# Tuning a nanobody against a DUF3343 domain

The binder covers a patch of its target where a helix leads through a short loop into a β-strand, with acidic side chains scattered among hydrophobic ones. The target is a DUF3343 domain-containing protein from the TACK group, and the binder is a nanobody. Every structure and binding effect here is a model prediction, not an experimental finding.

Target sequence: MERQQAVSVVKEIFECCRFIEGKNIKLMPPNADDVLSKGCQIHIDAKDDDILMDCLEKVAIGNELAMVKEGQLVILYKPLVKLG

Starting nanobody: QVQLVESGGGLVQAGGSLRLSCAASGSTYSIDSTGWYRQAPGKERELVAAITSDGSTEYADSVKGRFTISRDNAKNTVYLQMNSLKPEDTAVYYCNFVFLVDGRRGPPLFQYWGKGTPVTVSS

Structure prediction before any mutation:
Amino acid sequence: MERQQAVSVVKEIFECCRFIEGKNIKLMPPNADDVLSKGCQIHIDAKDDDILMDCLEKVAIGNELAMVKEGQLVILYKPLVKLG
Amino acid sequence: QVQLVESGGGLVQAGGSLRLSCAASGSTYSIDSTGWYRQAPGKERELVAAITSDGSTEYADSVKGRFTISRDNAKNTVYLQMNSLKPEDTAVYYCNFVFLVDGRRGPPLFQYWGKGTPVTVSS
């Protein structure tokens, strides 16, 4: 996703998802070699928190972002290809 | 939110069989695809078998004829029947669900990985 959208999404997470701390969110810079997305990504340590997971899913839906969850790690990103 | 529960792994003698199960709960989303991957120590995670929403299946060449993927849509559960097991099948097996989530401008995909189920095949 574009950097400006990524910053806006990070702010929304902090405002709406009450149990998140700054150390648990990383705004990842553009990476041309990344398999999920070449633009910015947001990496969240969700710490097996079900309330936080529900909030992150809603944020992803509201911003039209894809999500991957593996263990405690959540990645929000914009897919490279739009599938219609 | 989605939770995955894997079961059915363990220790088995070569030539034996195991059936893996993975149930997805807490989701009202449609399944786009689901399947099984495995990772042996020191190796990359590889696809074992997958099934798409239209019922199409895909298998790794190394398991064709021995493994069968199936699903129960009513239970949101995917199964892997593993027959004629070999020591080379020893790995941690991960279930994977990809959900189609309805959005205003098109469906984003939500992907979930299981915790992994160890399978050990002894000679």
């Amino acid at each position: 996703m574009e950097r400006q959208q990524a910053v806006s999404v990070v702010k929304e997470i902090f405002e709406c998802c009450r149990f998140i701390e700054g150390k648990n969110i990383k705004l990842m810079p553009p990476n041309a070699d990344d398999v999920l997305s070449k633009g910015c990504q947001i990496h969240i340590d969700a710490k097996d928190d079900d309330i936080l997971m529900d909030c992150l899913e809603k944020v992803a839906i509201g911003n039209e972002l894809a999500m991957v969850k593996e263990g405690q790690l959540v990645i929000l990103y914009k897919p490279l290809v739009k599938l219609g | 939110q989605v939770q995955l529960v894997e079961s059915g792994g363990g220790l088995v003698q070569a030539g034996g069989s195991l059936r893996l199960s993975c149930a997805a709960s807490g989701s009202t989303y449609s399944i786009d695809s689901t399947g099984w991957y495995r990772q042996a120590p020191g190796k990359e995670r590889e696809l074992v078998a997958a099934i798409t929403s239209d019922g199409s299946t895909e298998y790794a060449d190394s398991v064709k004829g021995r493994f069968t993927i199936s699903r129960d849509n009513a239970k949101n559960t995917v199964y892997l029947q593993m027959n004629s097991l070999k020591p080379e099948d020893t790995a941690v097996y991960y279930c994977n669900f990809v959900f189609l989530v309805d959005g205003r401008r098109g469906p984003p995909l939500f992907q979930y990985w299981g915790k992994g189920t160890p399978v050990t095949v002894s000679s």

Residues are numbered sequentially along each chain, without an antibody numbering scheme. At the start, the nanobody's CDR3 and the adjoining framework residue Trp113 pair backbone to backbone with the target's strand at Met67 and Lys69. The binder's Gln1 and Tyr29 reach the helix, and its Arg45 forms a salt bridge with target Glu70. Each round makes one substitution in the best design so far, called the reference.

1. What happens to binding with Tyr112→Trp? This CDR3 tyrosine hydrogen-bonds to the target's Glu57 and rests against Met67 and Lys69. Binding likely goes down, and the variant has no reliable bound pose. Tryptophan is bulkier and holds its hydrogen-bond donor in a different place, so it may be unable to reach Glu57 while sitting against the strand.

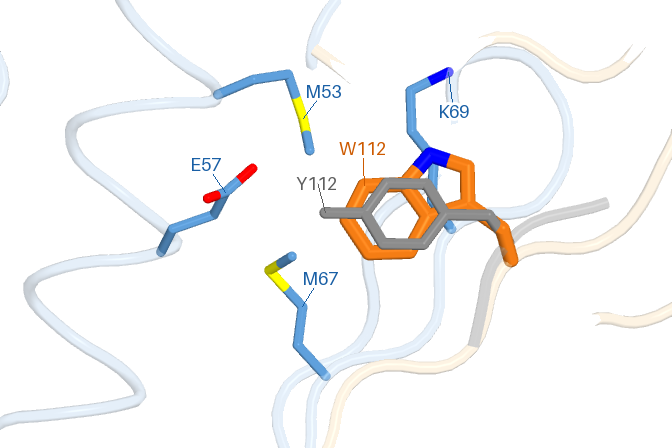
Tyr112→Trp near target Met53, Glu57, Met67 and Lys69, with the old side chain in gray, the new one in orange and target residues in blue, as in all the close-ups. Dashes in these pictures mark polar contacts in a single prediction; the text follows the consensus of the predictions, so the two can differ.

2. How does Val101→Phe affect the bound state? Val101, in CDR3, leans on Ile61 of the target's helix. The bound state is predicted to be greatly destabilised, and no convincing complex emerges. Both side chains are hydrophobic, so the likely trouble is shape: a ring may not fit where the compact valine does.

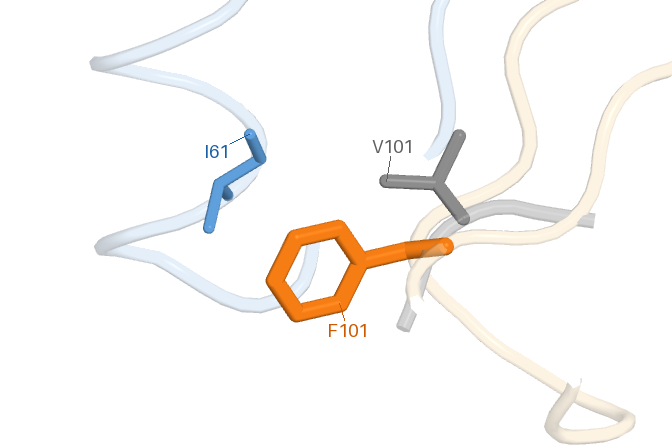
Val101→Phe beside target Ile61.

3. After Leu109→Asp, does the nanobody bind more or less avidly? Leu109, also in CDR3, touches the target through a backbone hydrogen bond with Met67. The prediction is much less avid binding, with no dependable pose. Aspartate could in principle make the same bond, but a charge may be hard to accommodate beside the paired strands.

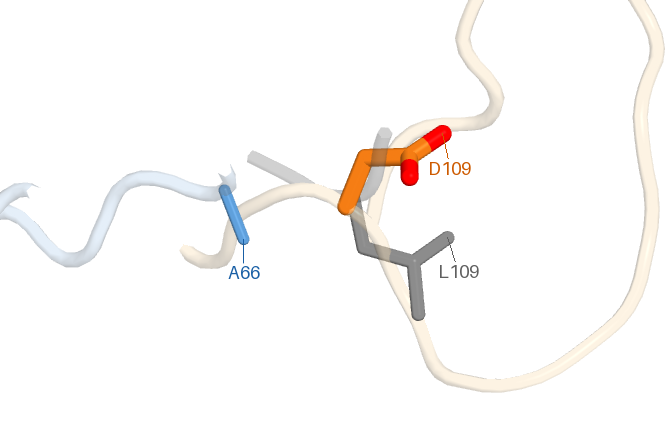
Leu109→Asp near target Ala66, with the variant laid onto the earlier design's pose.

4. Does Leu109→Thr, replacing that same backbone-bonded leucine, cost affinity? No, it brings a large predicted gain and becomes the reference. Thr109 keeps the bond with Met67, while the binder's Gln1 picks up hydrogen bonds to target Asp54 and Glu57. Threonine is small, neutral and β-branched, which favors an extended backbone and may steady the strand pairing. The local contact is unchanged, though, so it cannot itself explain the gain.

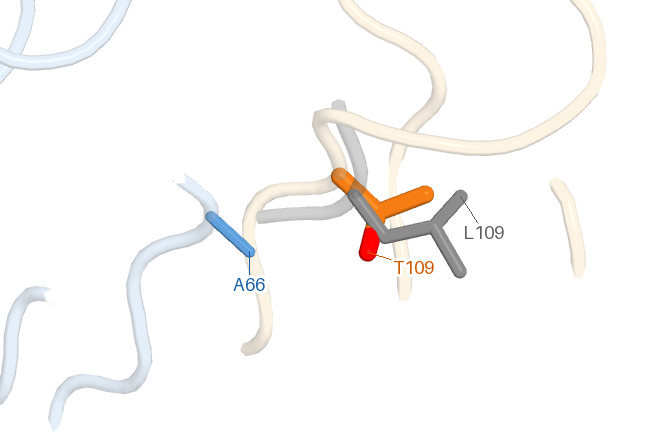
Leu109→Thr near target Ala66.

5. Is Phe110→Arg at least as good as the reference? This CDR3 phenylalanine nestles between helix and strand, against the target's Glu57, Ala60, Ile61 and Met67. In the prediction the variant falls far short, and its placement on the target is uncertain. Although Glu57 offers an opposite charge, the site is mostly hydrophobic and probably suits a flat nonpolar ring better than a flexible, charged chain.

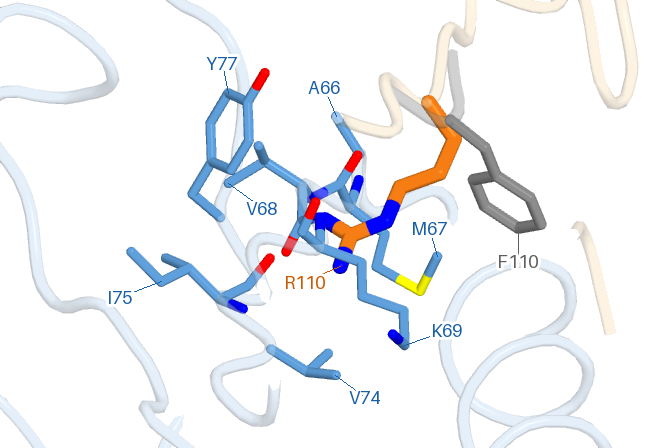
Phe110→Arg laid onto the earlier design's pose, with target Ala66, Met67, Val68, Lys69, Val74, Ile75 and Tyr77.

6. Does Phe110→Trp, a larger ring in that same hollow between helix and strand, bind more tightly or more loosely than the reference? Far more loosely, the model suggests, and it settles on no trustworthy pose. Being aromatic is apparently not enough, perhaps because the double ring outgrows the space.

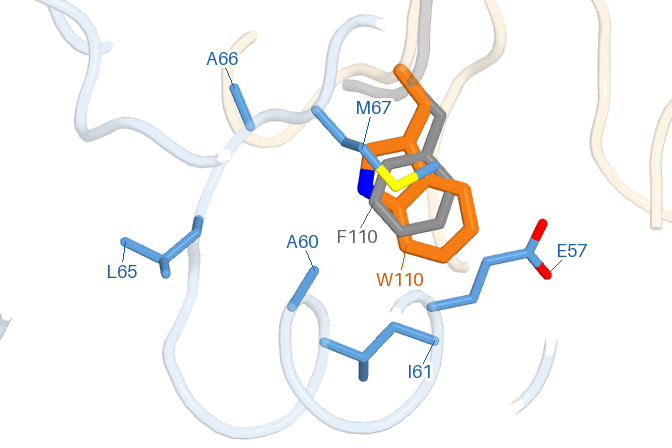
Phe110→Trp with target Glu57, Ala60, Ile61, Leu65, Ala66 and Met67.

7. What happens to binding with Tyr112→Phe, which removes the hydroxyl that bonds to target Glu57 but keeps the ring that meets Met67 and Lys69? It likely drops sharply, and the complex cannot be placed with confidence. Since only the hydroxyl differs, its hydrogen bond is probably an important part of the interface.

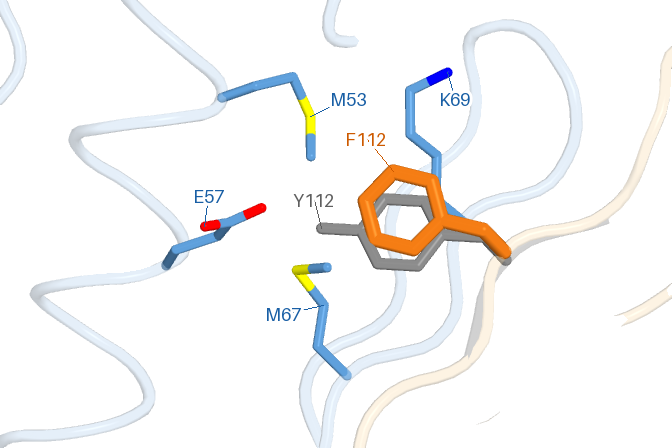
Tyr112→Phe laid onto the earlier design's pose, with target Met53, Glu57, Met67 and Lys69.

8. What does Pro108→Gly do to the bound state? In the reference, this CDR3 proline lies against Glu64 and Leu65 of the target's loop. The modelled bound state is destabilised. Gly108 makes no lasting contact with the target, and the binder's Gln1 stops packing against Asp54. Glycine has no side chain to offer the loop, and it probably loosens CDR3 as well.

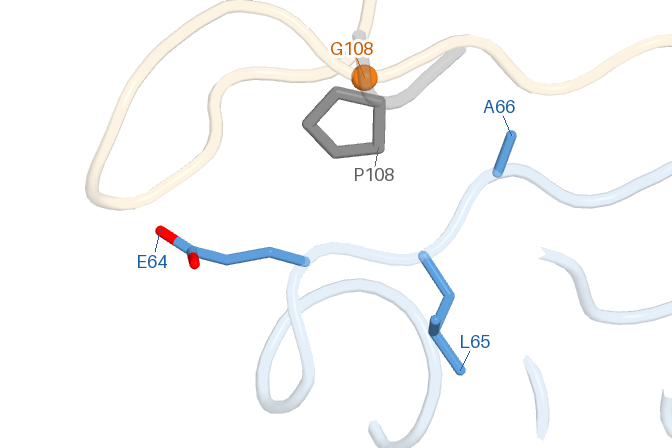
Pro108→Gly with target Glu64, Leu65 and Ala66.

9. After Phe110→Leu, which replaces the ring touching Glu57, Ala60, Ile61 and Met67, is binding more or less avid? Much less avid, by the model's estimate. Leu110 still meets Glu57 and Met67 but no longer reaches Ala60 or Ile61. The binder's Gln1 also loses its packing on Asp54 and its hydrogen bond to Glu57. Leucine is suitably hydrophobic, yet it seems too small to fill the hollow.

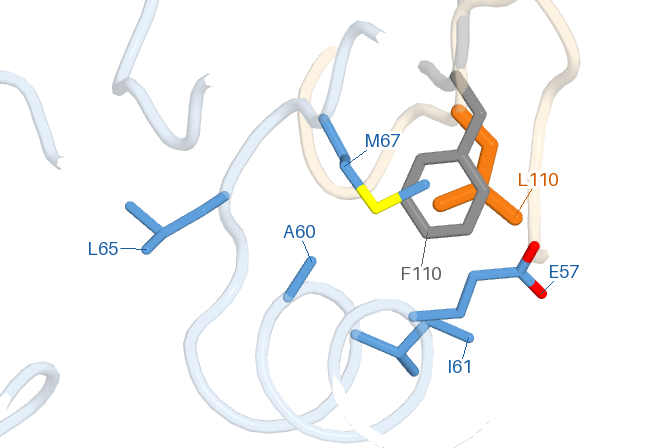
Phe110→Leu with target Glu57, Ala60, Ile61, Leu65 and Met67.

10. Does Pro108→Ile, replacing the proline that rests on target Glu64 and Leu65, lose affinity? No, predicted affinity rises, and this design becomes the reference. Ile108 packs against Ile61 and Glu64. The binder's Arg104 and Arg105 gain backbone hydrogen bonds to Glu64, and Arg105 also leans on it. In exchange, Gln1 gives up hydrogen bonds to Asp54 and Glu57, and binder Pro107 leaves target Pro79. A branched hydrophobic side chain plausibly reaches the helix better and lets CDR3 settle along the target's loop.

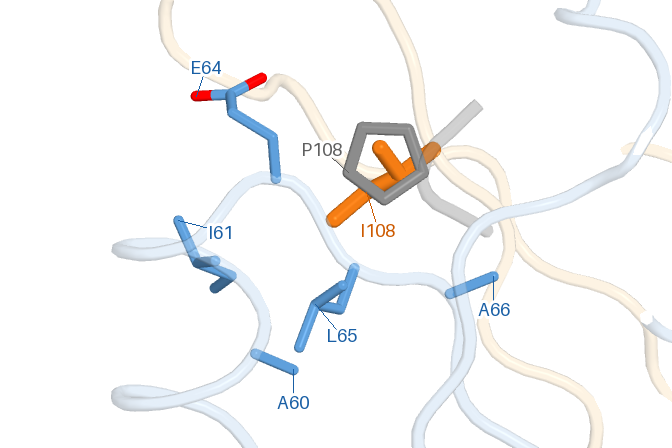
Pro108→Ile with target Ala60, Ile61, Glu64, Leu65 and Ala66.

11. Can Arg105→Trp match the reference? This CDR3 arginine lies against target Glu64 and makes a backbone hydrogen bond to it. The variant is predicted to fall well short, with no clear docking position. A bulky, neutral ring may be a poorer neighbor for glutamate than a flexible, positive side chain, or it may disturb the shape of CDR3.

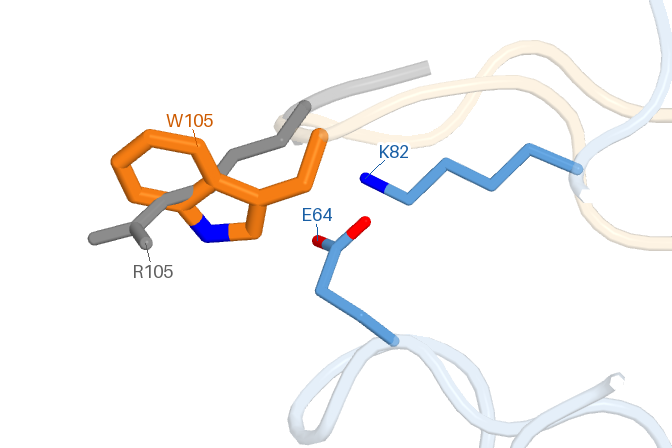
Arg105→Trp laid onto the earlier design's pose, with target Glu64 and Lys82.

12. Is binding tighter or looser with Phe110→Tyr, which adds a hydroxyl to the ring packed against Glu57, Ala60, Ile61 and Met67? It is expected to be far looser, and no reliable pose is found. The hollow may have no room for the extra oxygen, or no partner to offset the cost of burying it.

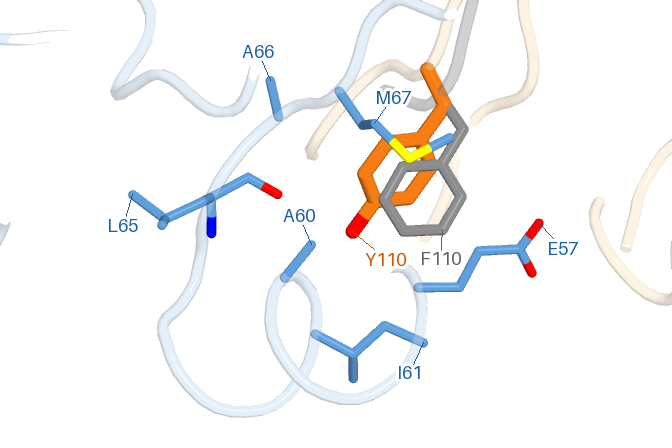
Phe110→Tyr laid onto the earlier design's pose, with target Glu57, Ala60, Ile61, Leu65, Ala66 and Met67.

13. What happens to binding with Thr109→Lys? The threonine keeps its backbone bond with target Met67 and, in the current reference, also touches Leu83. Binding likely falls steeply, leaving the pose unresolved. With aspartate and lysine both faring badly, the position seems to dislike charge of either sign.

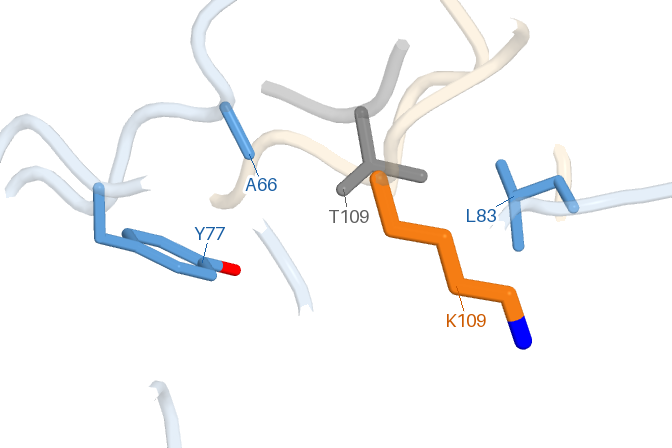
Thr109→Lys laid onto the earlier design's pose, with target Ala66, Tyr77 and Leu83.

14. How does Phe110→Trp affect the bound state now that Ile108 is in place? The phenylalanine still sits against Glu57, Ala60, Ile61 and Met67. The computed bound state is strongly destabilised. This time there is a pose to inspect: Trp110 keeps those contacts, adds Ala66 and hydrogen-bonds to the backbone of Leu65. The contacts do not explain the loss. The larger ring may fit only with strain, a reminder that touching more of the target need not help.

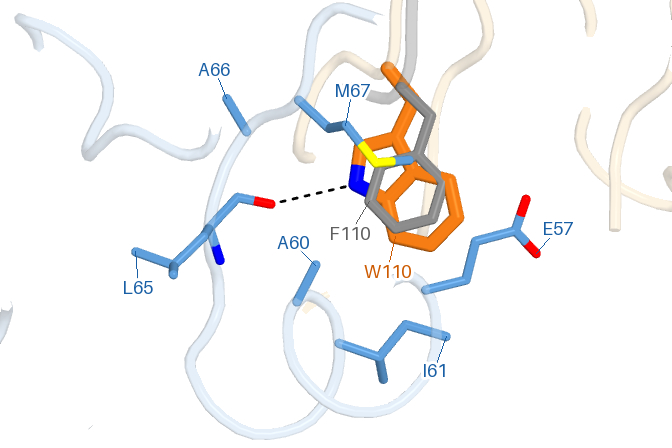
Phe110→Trp with target Glu57, Ala60, Ile61, Leu65, Ala66 and Met67.

15. After Tyr112→His, does the nanobody bind more or less avidly? The tyrosine still bonds to target Glu57 and lies over Met67 and Lys69. Predicted binding is far less avid, and the model finds no convincing arrangement. Histidine can donate a hydrogen bond, but it is shorter and probably cannot span the same distance to Glu57.

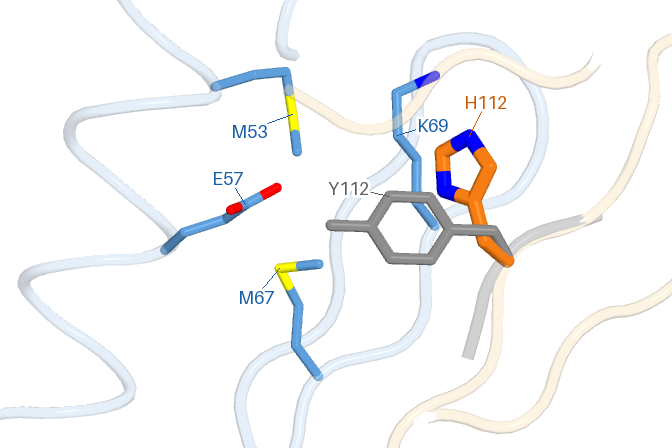
Tyr112→His laid onto the earlier design's pose, with target Met53, Glu57, Met67 and Lys69.

16. Does Gly106→Asn lose affinity? This CDR3 glycine only grazes the target's Glu64. The variant gains predicted affinity and takes over as the reference. Asn106 makes a backbone hydrogen bond to Glu64, and the binder's Arg104 now rests on target Gly62, while Arg105 stops packing against Glu64. Asparagine tolerates many of the turn shapes that glycine adopts but is less flexible, so it may hold the backbone ready to meet Glu64.

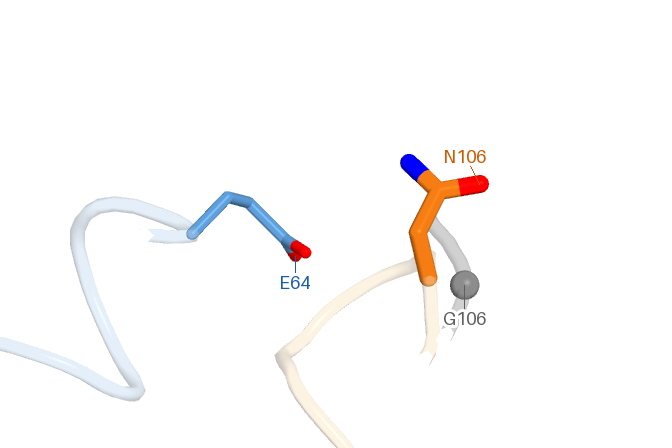
Gly106→Asn beside target Glu64.

17. Does Ile108→Gly measure up to the reference? The isoleucine now contacts the target's Ile61, Glu64 and Leu65. The prediction puts the variant far below that bar, without a credible pose. As in round 8, glycine probably removes useful packing and makes CDR3 too mobile.

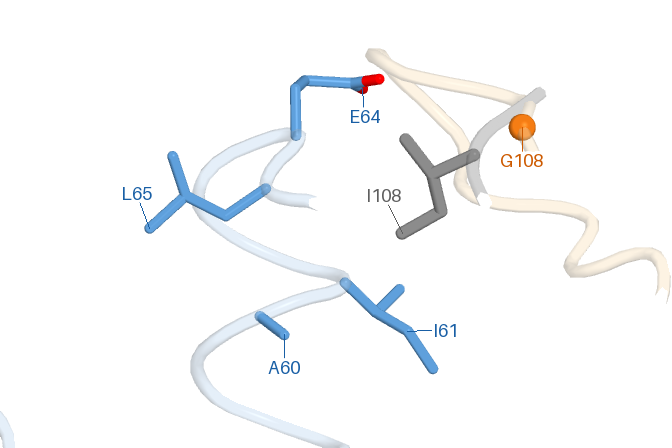
Ile108→Gly laid onto the earlier design's pose, with target Ala60, Ile61, Glu64 and Leu65.

The best design overall comes from round 16 and carries Gly106→Asn, Pro108→Ile and Leu109→Thr. It is predicted to bind far better than the starting nanobody, and its interface is modelled with confidence.

Final nanobody: QVQLVESGGGLVQAGGSLRLSCAASGSTYSIDSTGWYRQAPGKERELVAAITSDGSTEYADSVKGRFTISRDNAKNTVYLQMNSLKPEDTAVYYCNFVFLVDGRRNPITFQYWGKGTPVTVSS

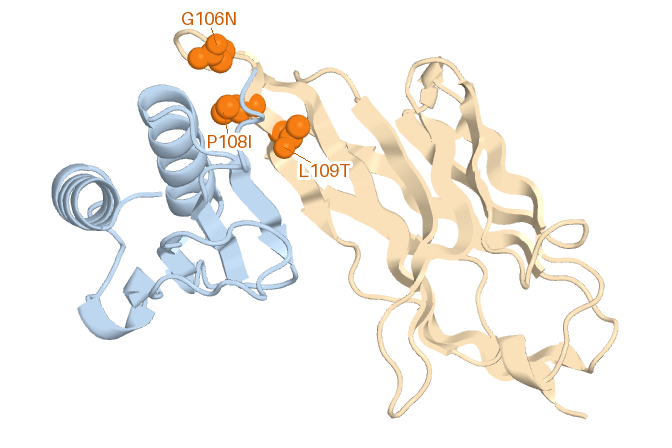
The whole final complex, with the target in pale blue, the binder in pale orange and the side chains that differ from the start as orange spheres.

For this target, the predictions favor a binder that pairs its backbone with the strand at Met67 and Lys69, here through Thr109, Gln111 and Trp113. They favor phenylalanine at binder position 110, filling the hollow lined by Glu57, Ala60, Ile61 and Met67, and tyrosine at 112, with its hydroxyl on Glu57. Position 109 does best with small, neutral threonine. Target Ile61 is well served by branched hydrophobic side chains at 101 and 108, and Glu64 by backbone hydrogen bonds involving Arg104, Arg105 and Asn106. The contacts from Gln1, Tyr29 and Arg45 complete the interface, though those positions are untested.

The changes the predictions advise against are charge at 109, glycine at 108, bulky rings at 101 or 105, and even close relatives of Phe110 and Tyr112. Those two aromatic residues seem closely fitted already, and the room for improvement lies in the stretch of CDR3 just before them.